The target is a bacterial DUF2249 domain-containing protein.

Target sequence: MSSNPNASNNEPTPVDLRPLAPPQRHATVFAALDALETGGTFVLINDHAPLPLLRRIEETWPDAFRIEFLRDGPEVWQVAIERTA

Starting nanobody, numbered sequentially along the chain: QVQLVESGGGVVQPGRSLRLSCAASGFIFSIYDMGWYRQAPGKQRELVASIRSLTGRTNYADSVKGRFTISRDNSKNTMYLQMNSLKPEDTAVYYCAKLGGLFHGEPDYWGQGTQVTVSS

Computed backbone of the complex, before any changes:
Amino acid sequence: MSSNPNASNNEPTPVDLRPLAPPQRHATVFAALDALETGGTFVLINDHAPLPLLRRIEETWPDAFRIEFLRDGPEVWQVAIERTA
Amino acid sequence: QVQLVESGGGVVQPGRSLRLSCAASGFIFSIYDMGWYRQAPGKQRELVASIRSLTGRTNYADSVKGRFTISRDNSKNTMYLQMNSLKPEDTAVYYCAKLGGLFHGEPDYWGQGTQVTVSS
């Protein structure tokens, strides 16, 4: 759909994971999250629900991130991951 | 349309048990955290228990720890609250809630509620 003119100027550019092989998808996201400042948001695009990745995030950093599905399929998944602590 | 339908409420004597169910539809149940809230007359709605979708980790209000157990069955799109050793202070309308985000999510959709009354 069209770009949202009401979107926040702080909206990050999504990182499209679909061209990456699976090990690189996890590595890319974990490196980005490790570097993320409190209050910052990382957004990814994937071709399926990245549930193992999201589960590992919660296990690795309990209560440090808030996760929102901006798109929840069926073909395109867009996930926002905000550092809250 | 997100729909949450609670059931299982009723009037019971202190010390008895009830099991609440929340049938969910209109969203991908298996990827969202869920919670039970309650509201007694004249009080604010309060969290009773929550359950995370991805890890199954649970959280409970201090007042219900050891007595209540939250669970979910993703194959049935249903969340449950087993309430044991009920006390008069558990009397409230109990609400099923879908949480809007994972980890620190706030309720974004509510059911209509089911009344639980604990009295002799």

Every structure and effect described here comes from a computed prediction of the interface, not from a measurement.

Q: The binder's Tyr32, in CDR1, rests against the target's Phe69. What does Y32W do?

A: It is predicted to be very harmful, and the variant cannot be placed on the target with confidence. Tryptophan is still aromatic, but its larger ring system may not fit where tyrosine does. The starting design remains the current lead.

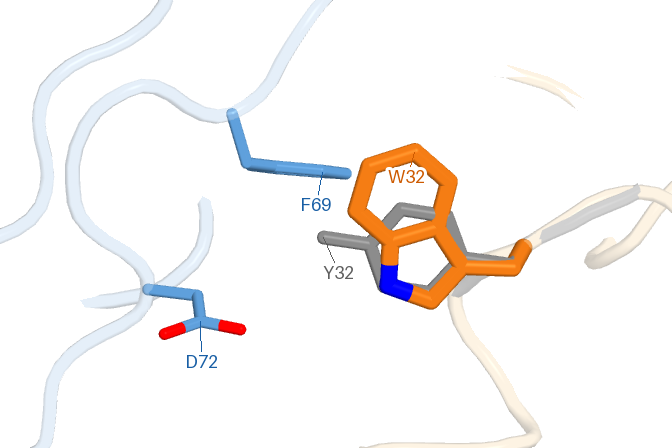
Y32W beside target Phe69 and Asp72, with the old side chain gray, the new one orange and target residues blue. Throughout, dashed lines are the polar contacts of just the one model drawn; only those that persist from model to model count as bonds in the text.

Q: Binder Thr55, in CDR2, grazes target Arg55 and Glu58, while His104, in CDR3, lies against target Asp63 and hydrogen-bonds to its backbone. How do T55K and H104R fare together?

A: The pair comes out far behind in the prediction, with no reliable binding geometry. Two long, positive side chains might seem suited to the nearby acids, but they may be the wrong shape. Their separate effects are unknown.

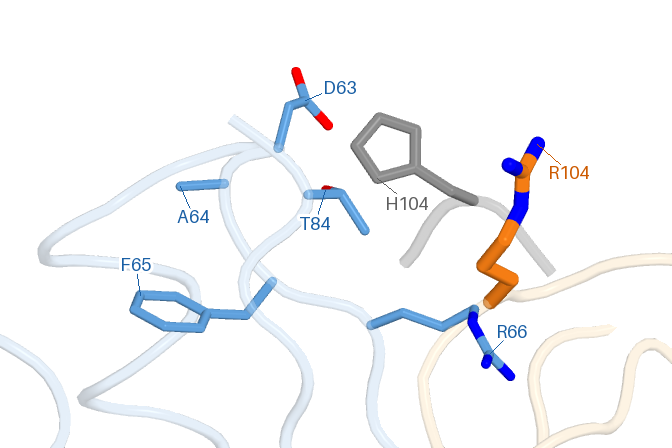
H104R with target Asp63, Phe65 and Arg66.

Q: What if Y32L puts an aliphatic side chain where the binder's tyrosine meets target Phe69?

A: This is predicted to be strongly deleterious, and the binder's position becomes uncertain. Since neither leucine nor tryptophan can stand in, hydrophobicity alone seems insufficient. Tyrosine's particular shape or its hydroxyl may matter.

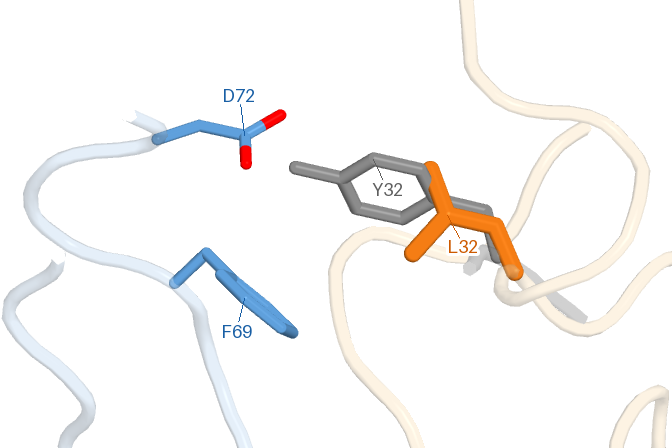
Y32L near target Phe69 and Asp72.

Q: Binder Arg57, in CDR2, forms a salt bridge with target Glu58. Binder Leu102, in CDR3, touches target Ile67 and Phe69 and shares a backbone hydrogen bond with Ile67. What follows from R57N with L102Y?

A: The prediction puts this variant far behind, without a dependable pose. Asparagine gives up the positive charge and tyrosine adds bulk beside a target strand, so either could be responsible.

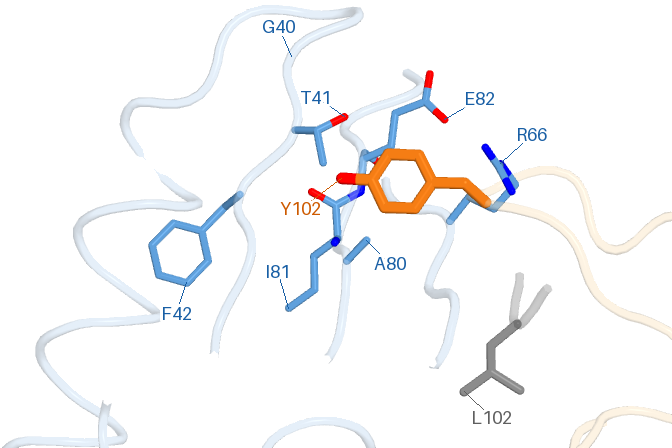
L102Y with target residues including Thr41, Phe42 and Arg66.

Q: In the binder's CDR1, Ile28 contacts target Asp72 and Trp77, and Ile31 contacts target Leu51, Phe69 and Trp77. What is the effect of I28T plus I31L?

A: Together they are predicted to be harmful, and the new contacts cannot be read reliably. Threonine is smaller and more polar, and leucine branches at a different carbon, so the loop may cover this largely hydrophobic patch less well.

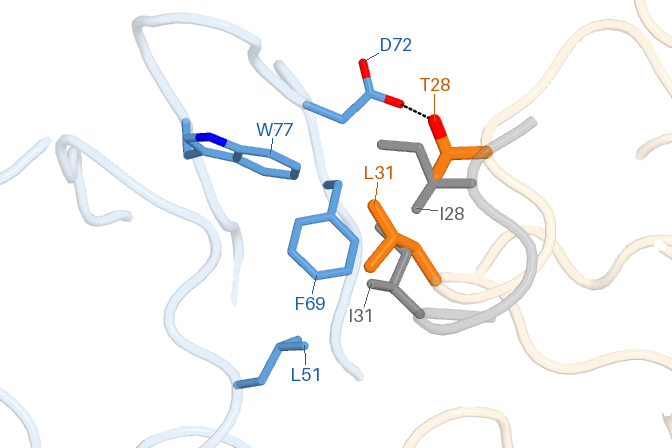
I28T and I31L with target Leu51, Phe69, Asp72 and Trp77.

Q: Binder Thr55 only brushes Arg55 and Glu58 on the target helix. How does T55N compare with the current lead?

A: It comes out behind in the prediction, and no convincing complex emerges. Threonine's faint contacts do not explain the loss.

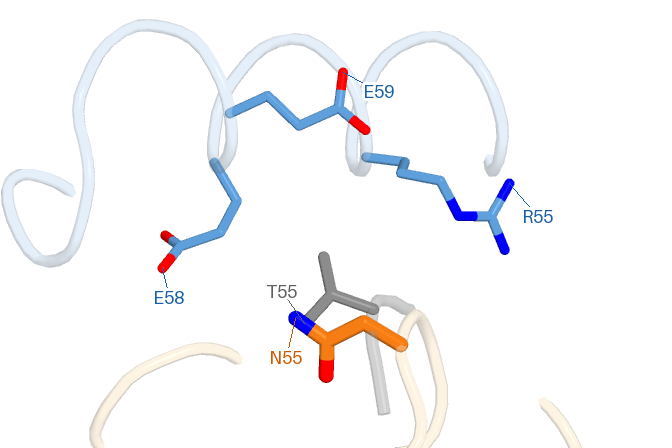
T55N beside target Arg55, Glu58 and Glu59.

Q: Binder Arg52, in CDR2, makes salt bridges to target Glu58 and Asp63. What happens when R52P is combined with T55S, at the threonine that skims the target helix?

A: The combination is predicted to be deleterious and leaves the docking unresolved. Proline cannot form salt bridges and restricts the backbone, which is a plausible cause, although the serine may contribute too.

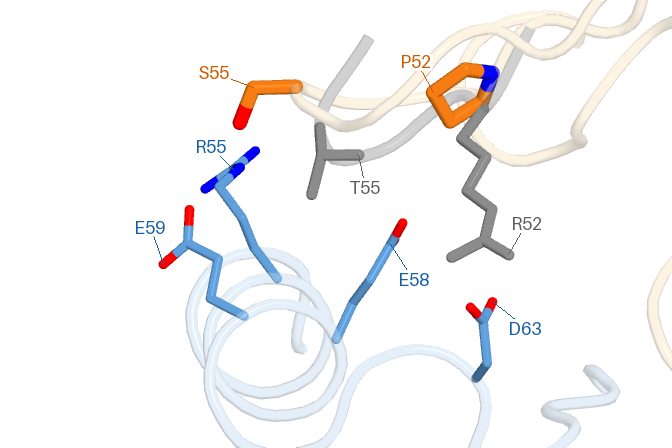
R52P and T55S with target Arg55, Glu58 and Asp63.

Q: R57K keeps a positive charge on the binder residue that pairs with target Glu58. How does it do?

A: Lysine is predicted to be harmful, with no trustworthy placement of the binder. Charge alone is apparently not enough. Arginine reaches farther, and its flat guanidinium group can engage both oxygens of a carboxylate.

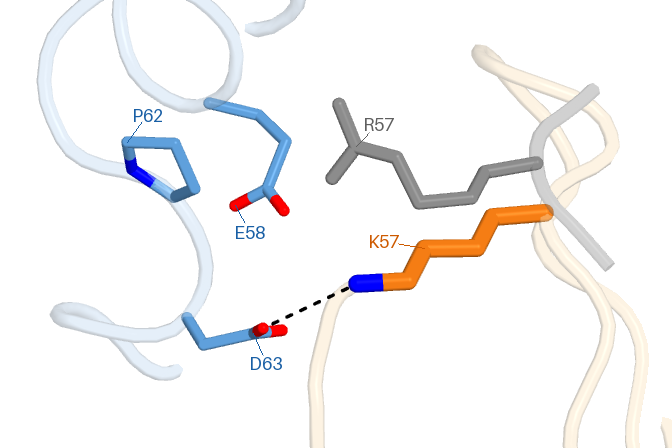
R57K near target Glu58, Pro62 and Asp63.

Q: What does R57N do alone, placing a neutral amide on the binder opposite target Glu58?

A: It comes out far behind in the prediction, and its pose is doubtful. This substitution is therefore damaging even without L102Y. Asparagine lacks both charge and reach, which may be why it costs more than lysine.

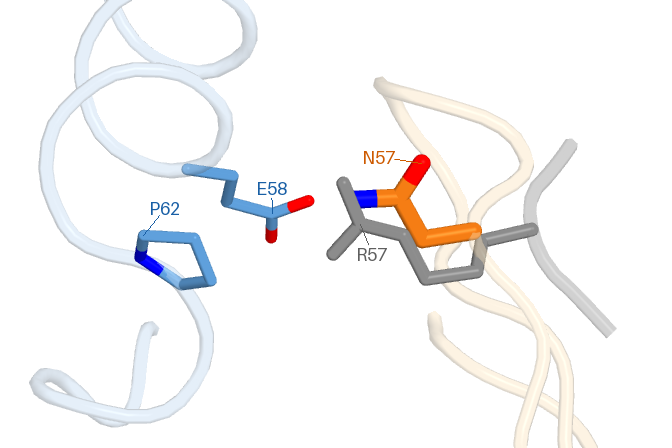
R57N near target Glu58 and Pro62.

Q: Binder Phe103, in CDR3, sits against target Glu58 and Ile67, and binder Arg57 pairs with that same glutamate. What comes of R57V with F103D?

A: This step is predicted to be highly deleterious and yields no credible binding arrangement. It removes a positive partner for Glu58 and turns a hydrophobic contact into a potentially repulsive acid. Either change could account for the result.

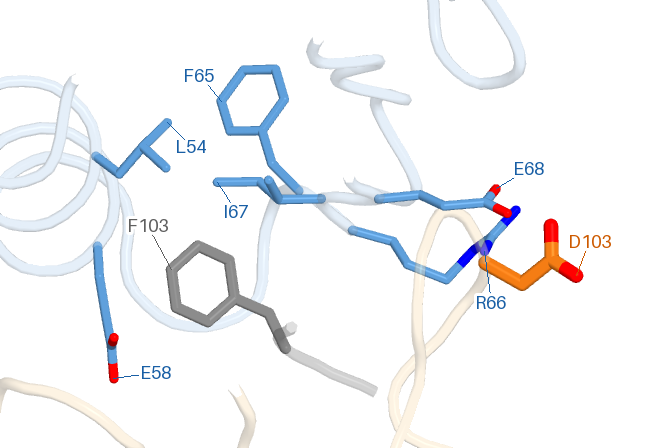
F103D among target Leu54, Glu58, Phe65 and Ile67.

Q: Binder Leu102 touches target Ile67 and Phe69 and bonds to the Ile67 backbone, while its neighbor Phe103 touches target Glu58 and Ile67. What comes of L102P with F103L?

A: The pair comes out far ahead in the prediction and becomes the current lead. Pro102 still contacts Ile67 and Phe69. Leu103 keeps the contacts with Glu58 and Ile67 and takes over the backbone hydrogen bond to Ile67.

Elsewhere, binder Gly100 gains a backbone-to-backbone hydrogen bond with target Phe69, binder Glu106 gains a backbone hydrogen bond to target Glu68, and binder Tyr32 now meets target Asp72. Binder His104 no longer rests against target Asp63. Proline may hold CDR3 in a shape that pairs better with the target strand, with leucine fitting that arrangement, but neither substitution can be credited alone.

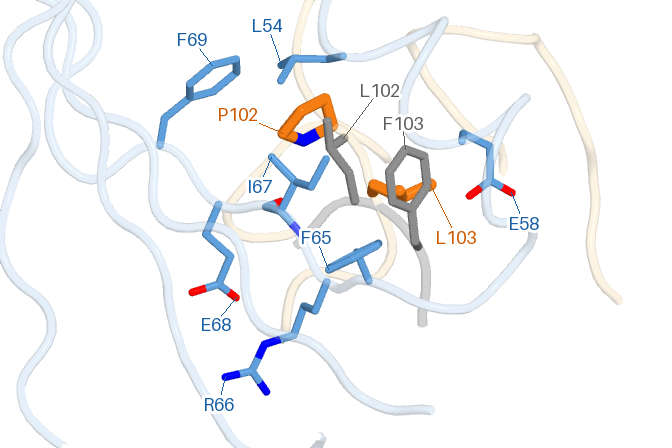
L102P and F103L with target Glu58, Ile67, Glu68 and Phe69.

Q: With Pro102 and Leu103 carried forward, binder Ile31 still lies against target Leu51, Phe69 and Trp77. What does I31L do by itself?

A: It is predicted to be harmful. Leu31 reaches the same target residues, but binder Ile28 loses its contact with target Trp77. Moving the side-chain branch probably disturbs how these CDR1 residues share the patch, and the current lead keeps isoleucine.

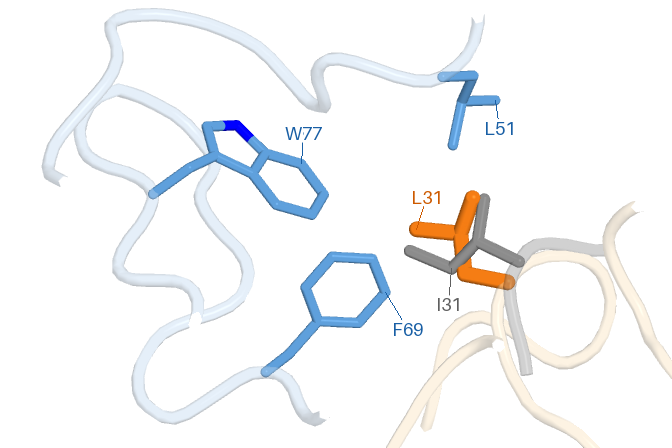
I31L against target Leu51, Phe69 and Trp77.

Q: Binder Pro102 rests on target Ile67 and Phe69. How does P102F, offering them an aromatic ring, turn out?

A: Phenylalanine falls far behind in the prediction, and the complex is too uncertain to interpret. It may crowd the strand or release the backbone constraint that proline supplies.

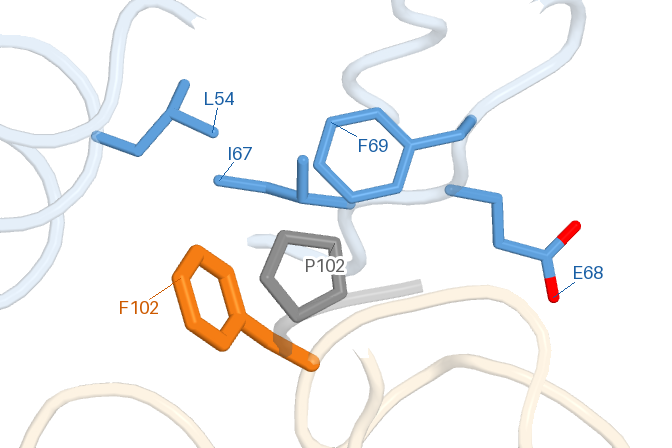
P102F with target Leu54, Ile67 and Phe69.

Q: Binder Gly101 makes only glancing contact with target Ile67, Glu68 and Phe69. What is the effect of G101Y?

A: It is predicted to be severely harmful, with no well-defined pose. Glycine may permit a bend in the loop, or a close approach to the strand, that a bulky side chain prevents.

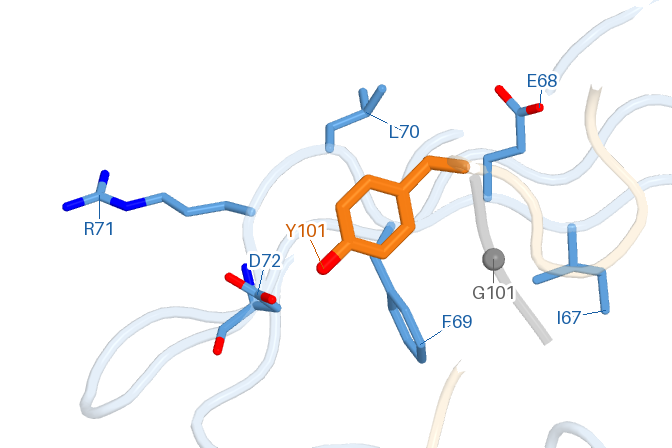
G101Y alongside target Ile67 through Asp72.

Q: Binder Gly100 shares a backbone hydrogen bond with target Phe69. What is the effect of G100D?

A: It is predicted to be beneficial and joins the current lead. Asp100 keeps that bond, forms a salt bridge with target Arg66 and lies against target Glu68, despite their like charges. Binder Glu106 now contacts Arg66 and loses its backbone hydrogen bond to Glu68, while binder Ile31 loses contact with target Leu51. The new salt bridge plausibly outweighs both the repulsion and these losses.

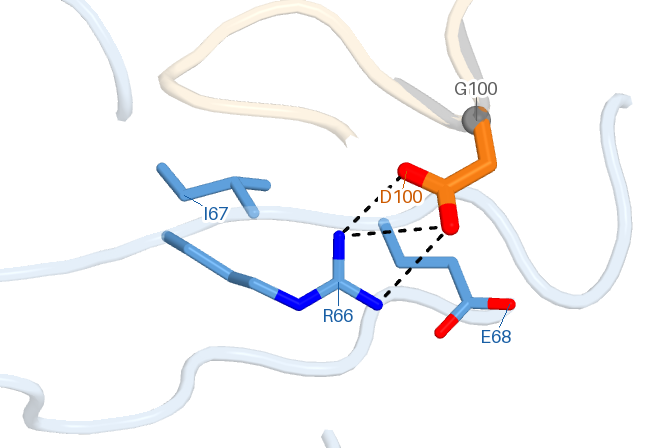
G100D with target Arg66, Ile67 and Glu68.

Q: Binder Gly105, in CDR3, lightly touches target Arg66. How does G105P compare with the current lead, which now carries Asp100?

A: It comes out far behind in the prediction. Pro105 makes no consistent contact with the target, and binder Glu106 loses its contact with Arg66. Proline probably forces an unsuitable backbone shape on this part of the loop.

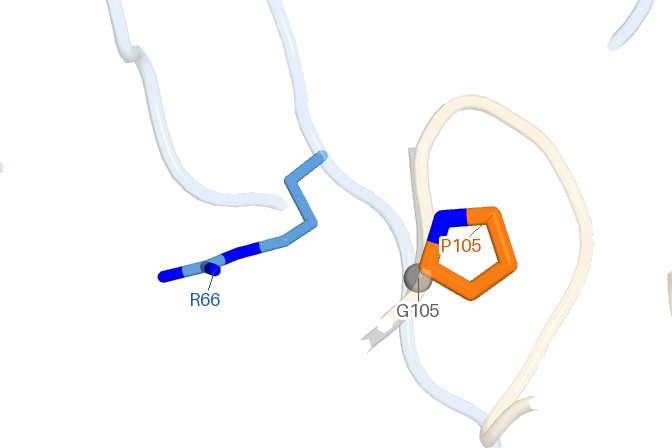
G105P near target Arg66.

Q: Binder Glu106 leans against target Arg66. What happens when E106A trims it to a methyl group?

A: The substitution is predicted to be neutral, so the current lead is unchanged. Ala106 scarcely reaches Arg66, while binder Ile31 regains contact with target Leu51. The glutamate side chain may add little, or the two changes may cancel.

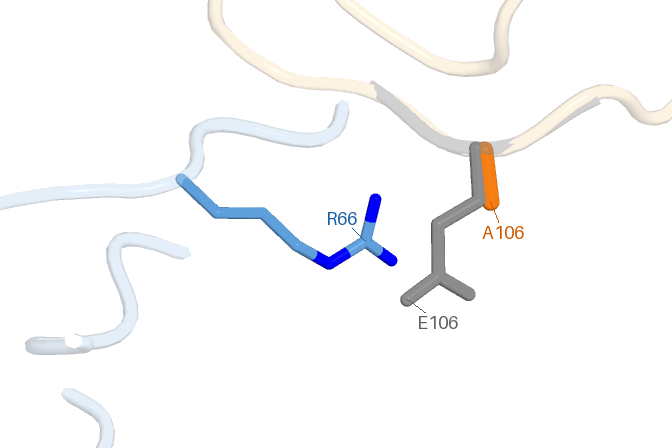
E106A near target Arg66.

The best design carries G100D, L102P and F103L. It comes out far ahead of the starting nanobody in the prediction, with a confidently modelled interface.

Final sequence: QVQLVESGGGVVQPGRSLRLSCAASGFIFSIYDMGWYRQAPGKQRELVASIRSLTGRTNYADSVKGRFTISRDNSKNTMYLQMNSLKPEDTAVYYCAKLDGPLHGEPDYWGQGTQVTVSS

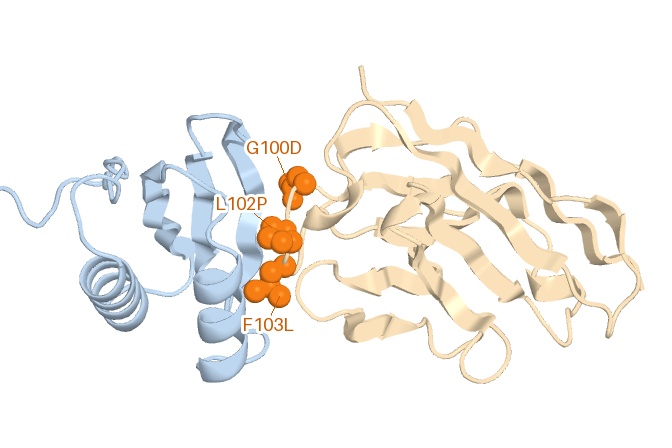
The final complex, with the target pale blue, the binder pale orange and the side chains from G100D, L102P and F103L as orange spheres.

Against this target, the predictions favor a CDR3 that pairs with the strand running from Arg66 to Phe69. Binder Asp100 and Leu103 hydrogen-bond to the backbones of target Phe69 and Ile67, respectively. The acid at position 100 also meets target Arg66, and proline and leucine together supply compact hydrophobic contacts at 102 and 103. Binder His104 hydrogen-bonds to target Asp63.

In CDR1, they favor hydrophobic isoleucines at 28 and 31 against target Trp77, and tyrosine at 32, which in the final model touches target Phe69 and hydrogen-bonds to Asp72. In CDR2, they favor arginines facing the target's acids: Arg52 pairs with Glu58 and Asp63, and Arg57 ends up paired with Asp63. Binder Leu54, never varied, covers Leu51, Leu54 and Arg55 of the target helix.

The predictions disfavor lysine or asparagine at binder position 57, tryptophan or leucine at 32, leucine at 31, and aromatic bulk at 101 or 102. Light contact does not make a position free to change, as T55N, G101Y and G105P show, whereas Glu106 is predicted to tolerate alanine.